Researcher: The target is a TerB family tellurite resistance protein from Spirosoma, possibly just one domain of it. Its sequence is: MDANKVGSKPAPLTAAPADLYLGLGNVVYALAKVDGGIDPEETRLARQLLGEQPYGELALHTFFLLENCAVPVEEAYDFALRRFTTHRKFLTVPMKKRFVNILLQIAEAHNNTSARELELIQRFRHDLGRL

The starting binder is a nanobody, numbered sequentially along the chain rather than by an antibody scheme: DVQLVESGGGLVQPGGSLRLSCAASGRSVSDSVNGWFRQAPGKEREFVVAILPGDLTRDAVSLEGRFTISRDNAKNTVYLQINSLRPEDTAVYYCASRDATKLPKFSRAENYAYWGQGTLVTVSS

Where does it sit?

Modeller: On two helical stretches of the target and the loop between them, Ala109 to Ser114. Every structure and outcome here is a computed prediction, with nothing measured in an assay.

In the binder's CDR2, Leu56 rests against target Leu104, Ile121, Gln122 and Arg125, while Arg58 forms a salt bridge with target Glu108. The backbones of binder Pro53 and Gly54 hydrogen-bond to target Gln122 and Arg125, respectively. CDR3 lies along the target's Glu108, loop and Leu118.

Researcher: What does Leu103→Tyr do in the binder's CDR3?

Modeller: The calculation rates it about level, so the starting design remains the incumbent, our best so far. Like leucine, tyrosine touches target Thr113 and Leu118 and bonds backbone to backbone with Thr113. The ring finds no new partner, and binder Asp59 loses a hydrogen bond to target Asn101.

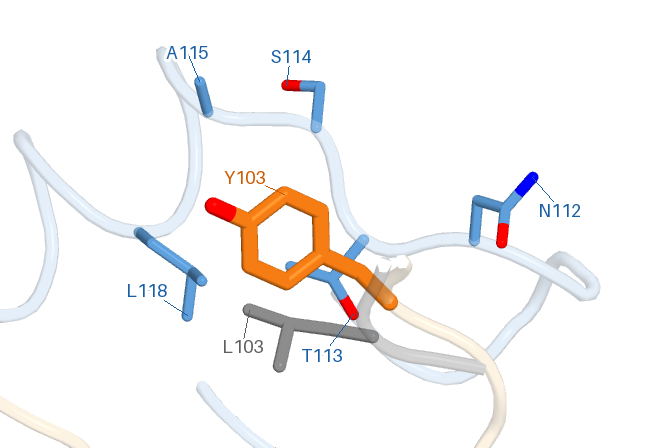
Binder Leu103→Tyr beside target Thr113 and Leu118, with the old side chain gray, the new one orange and target residues blue. Each close-up shows one of several predicted models, with close polar atoms joined by dashes; the text goes by what most predictions agree on, which may be fewer bonds.

Researcher: And Gly54→Gln/Leu56→Phe in CDR2?

Modeller: That design is disfavored by the calculation, which cannot place it reliably. Both side chains grow where the binder lies close to target Arg125, so crowding is plausible, though either mutation could be responsible.

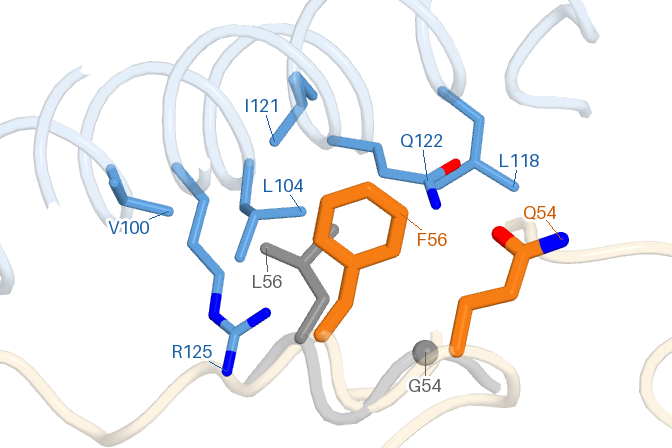
Binder Gly54→Gln/Leu56→Phe with target Leu104, Ile121, Gln122 and Arg125.

Researcher: What about Leu52→Ser/Leu103→Tyr?

Modeller: It is disfavored, with no dependable docking. Since the tyrosine alone was neutral, suspicion falls on the serine. Binder Leu52 only grazes target Leu104 and Leu118, but its hydrophobic bulk may support CDR2.

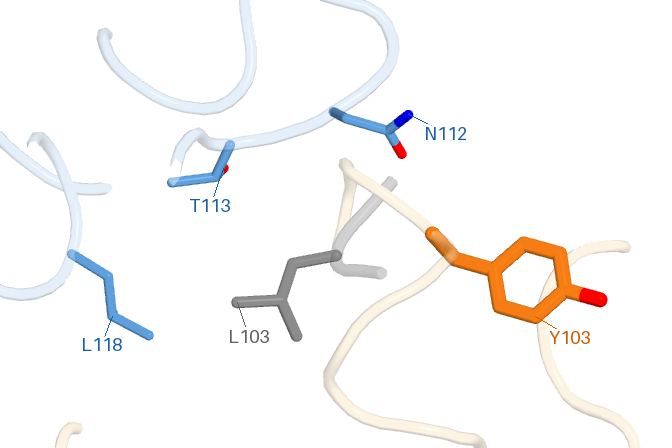
Binder Leu103→Tyr, laid onto the earlier pose, near target Thr113 and Leu118.

Researcher: How does Gly54→Leu/Ser107→Ala fare?

Modeller: The calculation disfavors it and leaves its placement uncertain. Binder Ser107 in CDR3 hardly reaches target Glu108, whereas Gly54 bonds to target Arg125. Glycine allows backbone shapes that leucine resists, a possible cause that this pair cannot isolate.

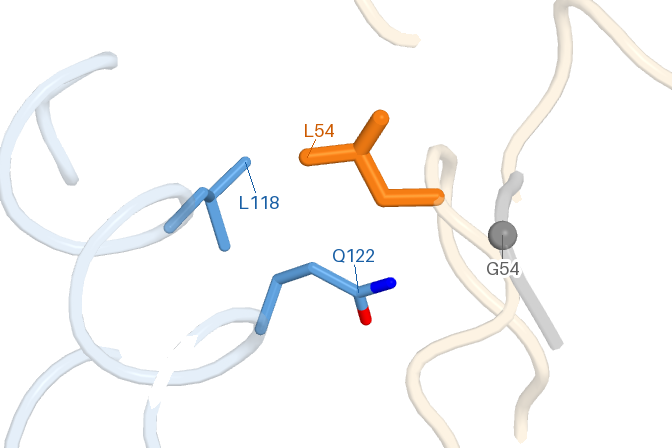
Binder Gly54→Leu near target Leu118 and Gln122.

Researcher: Take Leu103→Asn/Pro104→Leu, both in CDR3.

Modeller: This pair is favored by the calculation and becomes the incumbent. Where proline touched target Asn111, the binder's new Leu104 meets target Ala107 and Leu118. Binder Asn103 gives up the Thr113 and Leu118 contacts and just brushes Asn111, while binder Lys105 gains a hydrogen bond to the target Glu108 backbone.

Binder Pro53, Asp59 and Phe106 also lose contacts. Removing the rigid proline may let CDR3 settle differently, but the credit belongs to the pair.

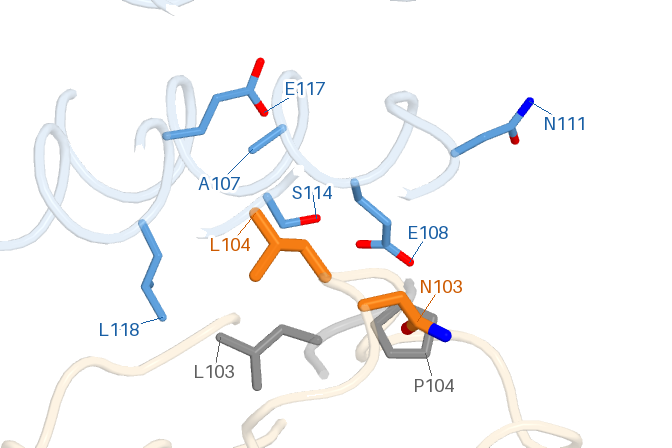
Binder Leu103→Asn/Pro104→Leu with target Ala107, Asn111 and Leu118, the old binder laid onto the new pose.

Researcher: What follows from Lys105→Ala/Phe106→Ser, just along that loop?

Modeller: The calculation favors it, and both mutations carry forward. Binder Ala105 loses lysine's hydrogen bond but nestles against target Glu108 and Asn111, bonding to Asn111 through its backbone. Phe106 only skimmed target Glu108, whereas Ser106 hydrogen-bonds to it through backbone and side chain.

Binder Asn103 now reaches target Thr113 and Leu118, and Pro53 regains Gln122, although binder Leu104 loses its hydrophobic contacts and Asp59 a salt bridge to target Lys97. Smaller side chains probably let the two backbones approach.

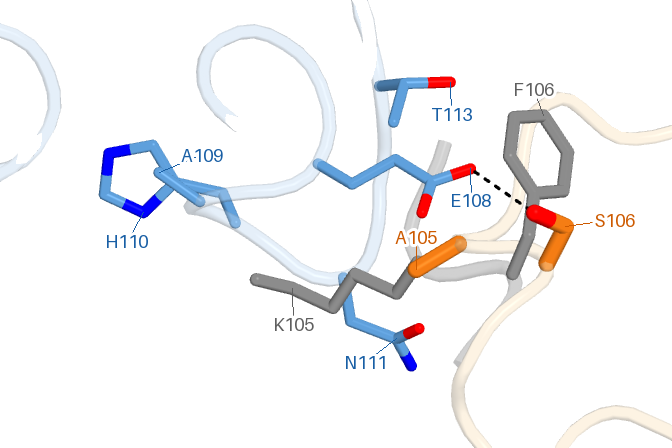
Binder Lys105→Ala/Phe106→Ser beside target Glu108, Asn111 and Thr113.

Researcher: What does Gly54→Ile do alone?

Modeller: It is disfavored. Isoleucine keeps the backbone bond to target Arg125 and adds contact with Gln122, but binder Pro53 loses its hydrogen bond to Gln122. A bulky side chain here seems to disturb the neighboring backbone.

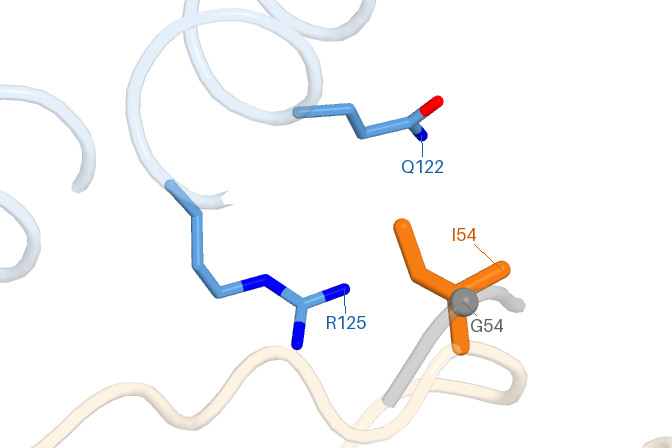
Binder Gly54→Ile with target Gln122 and Arg125.

Researcher: And Asn103→Asp/Ser106→Phe?

Modeller: The incumbent is favored over it. Binder Asp103 keeps the backbone pairing with target Thr113 but loses Leu118. Phe106 leans on target Glu108, Thr113 and Leu118, giving up serine's hydrogen bonds to Glu108. Binder Ser107 gains a bond to Glu108 and Asp59 recovers its salt bridge, apparently too little to offset the lost bonds or the added charge near a hydrophobic patch.

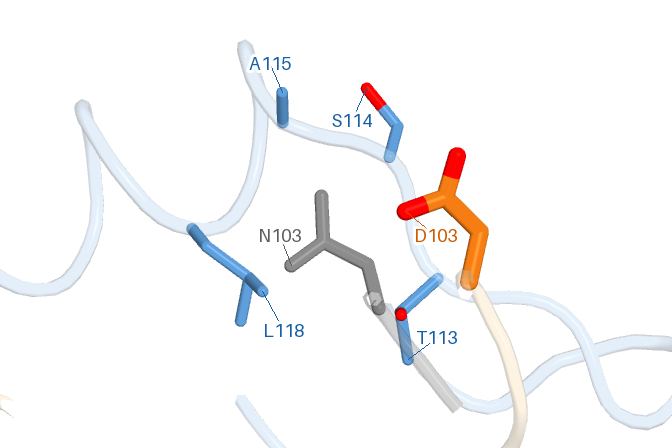
Binder Asn103→Asp near target Thr113, Ala115 and Leu118.

Researcher: In CDR2, what about Pro53→Phe/Thr57→Gly?

Modeller: The calculation strongly disfavors it and finds no trustworthy arrangement. Binder Pro53 had bonded to target Gln122, while Thr57 lay at the fringe of target Asn101 and Leu104. Losing proline and adding glycine could loosen the loop, but that is an inference.

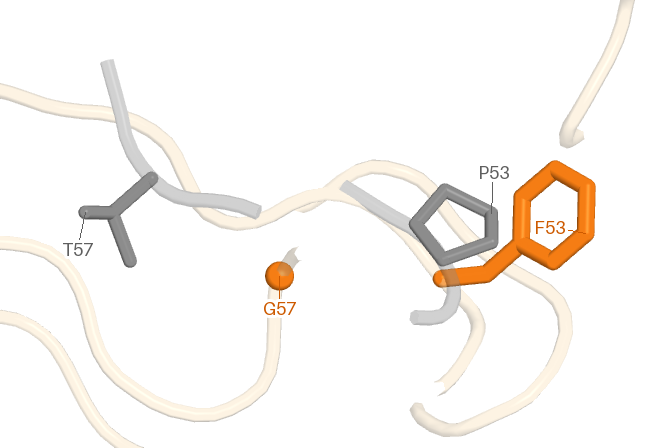
Binder Pro53→Phe/Thr57→Gly laid onto the earlier pose, with no target residue close enough to draw.

Researcher: How about Ala105→Ser/Arg108→Lys in CDR3?

Modeller: This design is disfavored. Binder Ser105 still touches target Glu108 and Asn111 but lacks alanine's backbone bonds to Asn111. Lys108 scarcely reaches that asparagine, which arginine lay against, and binder Asn103 loses target Leu118. Together they appear to loosen the hold on the target's loop.

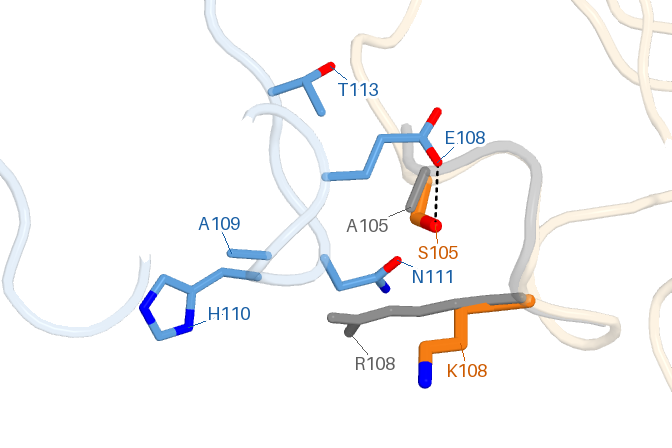
Binder Ala105→Ser/Arg108→Lys with target Glu108, Asn111 and Thr113.

Researcher: And Pro53→Glu/Ala105→Ser?

Modeller: The calculation disfavors the pair. Binder Glu53 preserves the bond to target Gln122, and Ser105 retains alanine's contacts with target Glu108 and Asn111, so the contacts do not explain it.

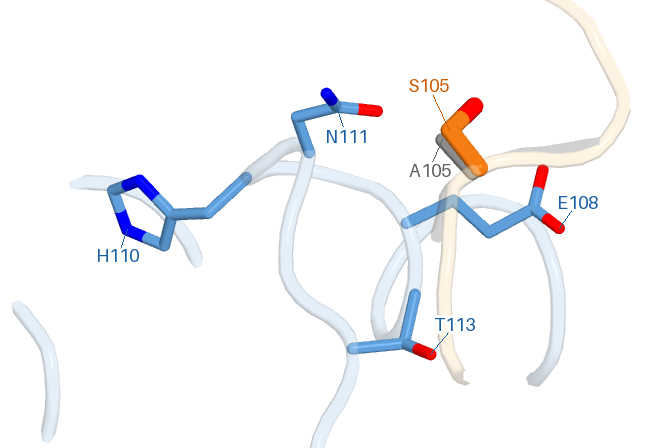
Binder Ala105→Ser beside target Glu108 and Asn111.

Researcher: What happens with Gly54→Ile/Ser106→Thr?

Modeller: It comes out disfavored. Binder Thr106 keeps serine's hydrogen bonds and adds some contact with target Glu108. Ile54 again touches target Gln122 while binder Pro53 loses its bond there. Isoleucine was unfavorable alone, so threonine need not be at fault.

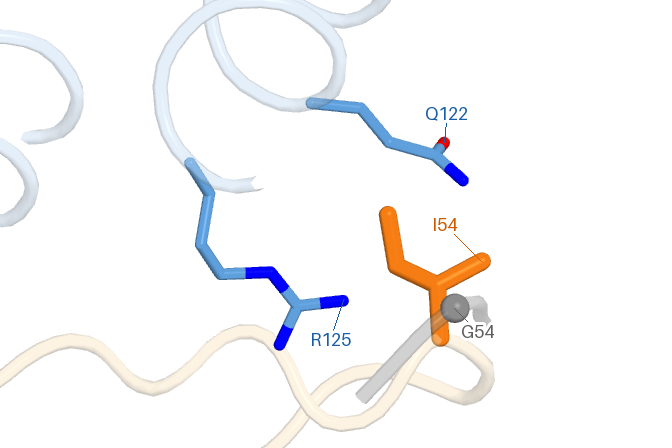
Binder Gly54→Ile near target Gln122 and Arg125.

Researcher: Consider Pro53→His/Thr57→Ile.

Modeller: Favored by the calculation, it takes over as incumbent. Binder His53 keeps the backbone bond to target Gln122, and Ile57 remains marginal to target Asn101 and Leu104. Binder Asn103 even loses target Leu118, and Ala105 one of its bonds to target Asn111. The contacts leave this gain unexplained, and neither mutation can be singled out.

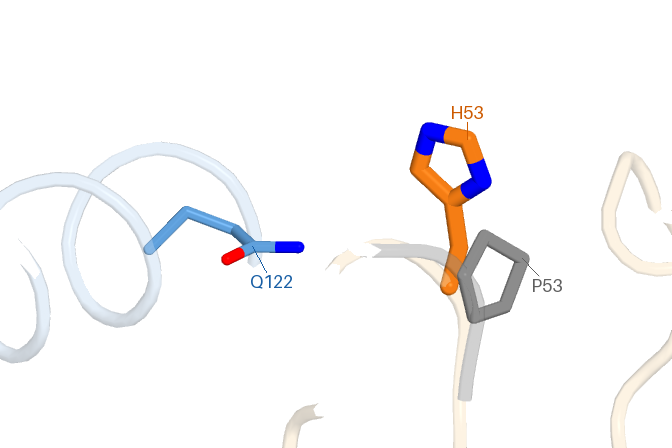
Binder Pro53→His beside target Gln122.

Researcher: What does Ala105→Ser do by itself?

Modeller: The calculation disfavors it. Serine keeps the backbone pairing with target Asn111 and the contact with Glu108, but no longer fits snugly against Asn111. The contacts vary among the Ser105 designs, yet all are disfavored, suggesting that a plain methyl suits this spot better than an added hydroxyl.

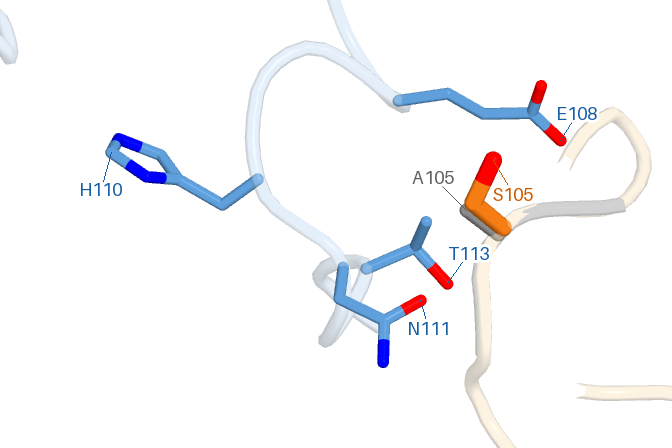
Binder Ala105→Ser with target Glu108, His110 and Asn111.

Researcher: And Arg58→Leu/Ser107→Asn?

Modeller: That combination is disfavored. Binder Leu58 still touches target Leu104 and Gln105 but cannot form the salt bridge with Glu108. Binder Asn107 gains a backbone bond to Glu108, and binder Arg108 bonds to the target Ala109 backbone. These probably fail to replace the charge pair.

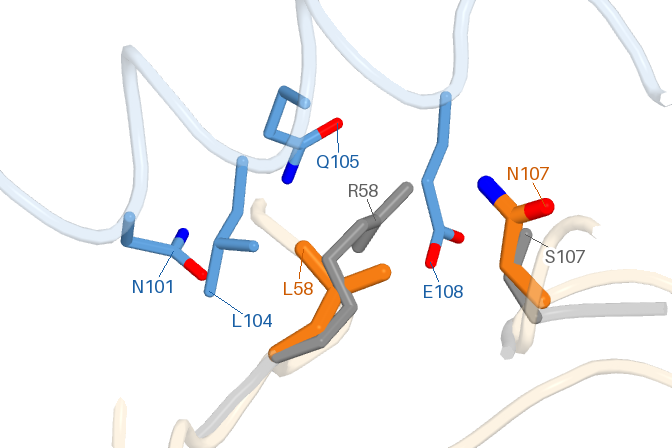
Binder Arg58→Leu/Ser107→Asn with target Leu104, Gln105 and Glu108.

Researcher: What about Leu56→Phe/Ala105→Asn?

Modeller: It is heavily disfavored, and the prediction settles on no credible complex. Binder Leu56 sat among target Leu104, Ile121, Gln122 and Arg125, and Ala105 against the target's loop. Larger side chains could crowd either spot.

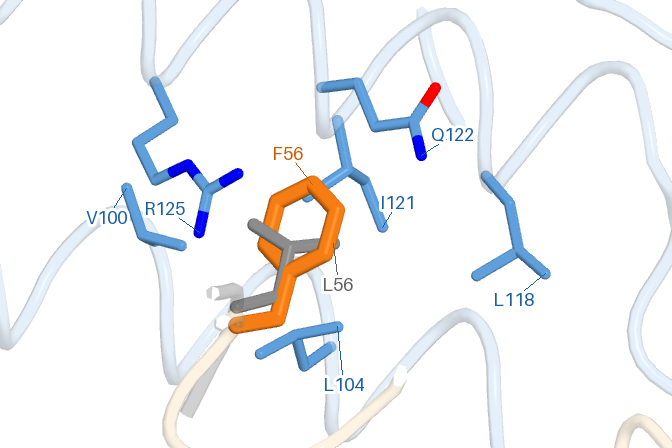
Binder Leu56→Phe with target Leu104, Ile121, Gln122 and Arg125.

Researcher: How does Asn103→Tyr fare?

Modeller: The calculation favors it, making it the incumbent. Tyrosine retains the backbone bonds to target Thr113 and adds contact with Ala115 and Leu118, nonpolar surfaces suited to a ring. Binder His53 trades its Gln122 bond for contact with Leu118, and binder Asp55 gains a backbone bond to target Arg125. Tyrosine was neutral earlier, but there it replaced leucine in different surroundings.

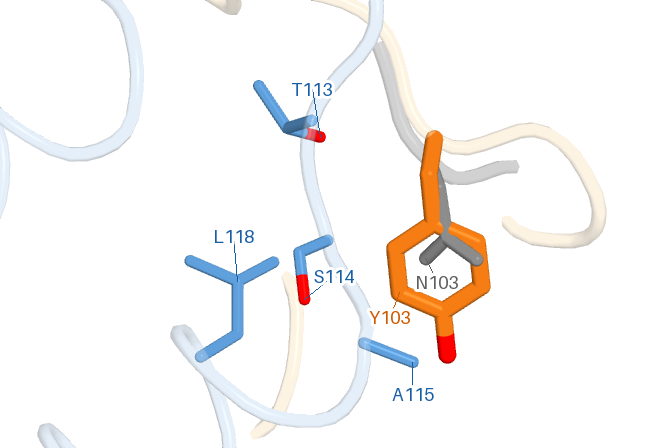
Binder Asn103→Tyr with target Thr113, Ala115 and Leu118.

Researcher: Which design is best overall?

Modeller: That one, carrying Pro53→His/Thr57→Ile/Leu103→Tyr/Pro104→Leu/Lys105→Ala/Phe106→Ser. It is strongly favored over the start, and its interface is predicted with confidence. Its sequence is: DVQLVESGGGLVQPGGSLRLSCAASGRSVSDSVNGWFRQAPGKEREFVVAILHGDLIRDAVSLEGRFTISRDNAKNTVYLQINSLRPEDTAVYYCASRDATKYLASSRAENYAYWGQGTLVTVSS

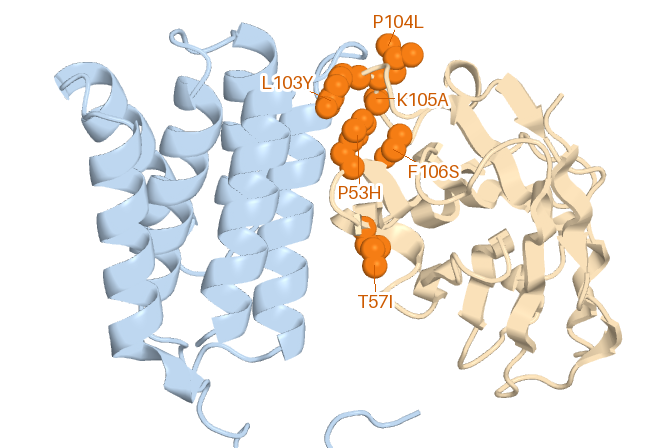
The whole final complex, target pale blue and binder pale orange, with side chains that differ from the start as orange spheres.

Researcher: So what does this target want from a binder?

Modeller: Along its helices, the predictions favor binder Leu56 against target Leu104 and Ile121, Arg58 paired with target Glu108, and glycine at 54, with its backbone bonded to target Arg125. Target Leu118 is covered by binder Leu52, His53 and Tyr103.

Along its loop, they favor a close approach by the CDR3 backbone. Binder Tyr103 and Leu104 bond to target Thr113, a small, nonpolar Ala105 pairs with target Asn111, and Ser106 offers a hydroxyl to target Glu108. Binder Arg108 also rests on target Asn111.

The clearest things to avoid, by these predictions, are a bulky residue at binder position 54 and serine at 105. Phenylalanine at 56, serine at 52 and removal of Arg58 also look unfavorable, though each appears only alongside another mutation.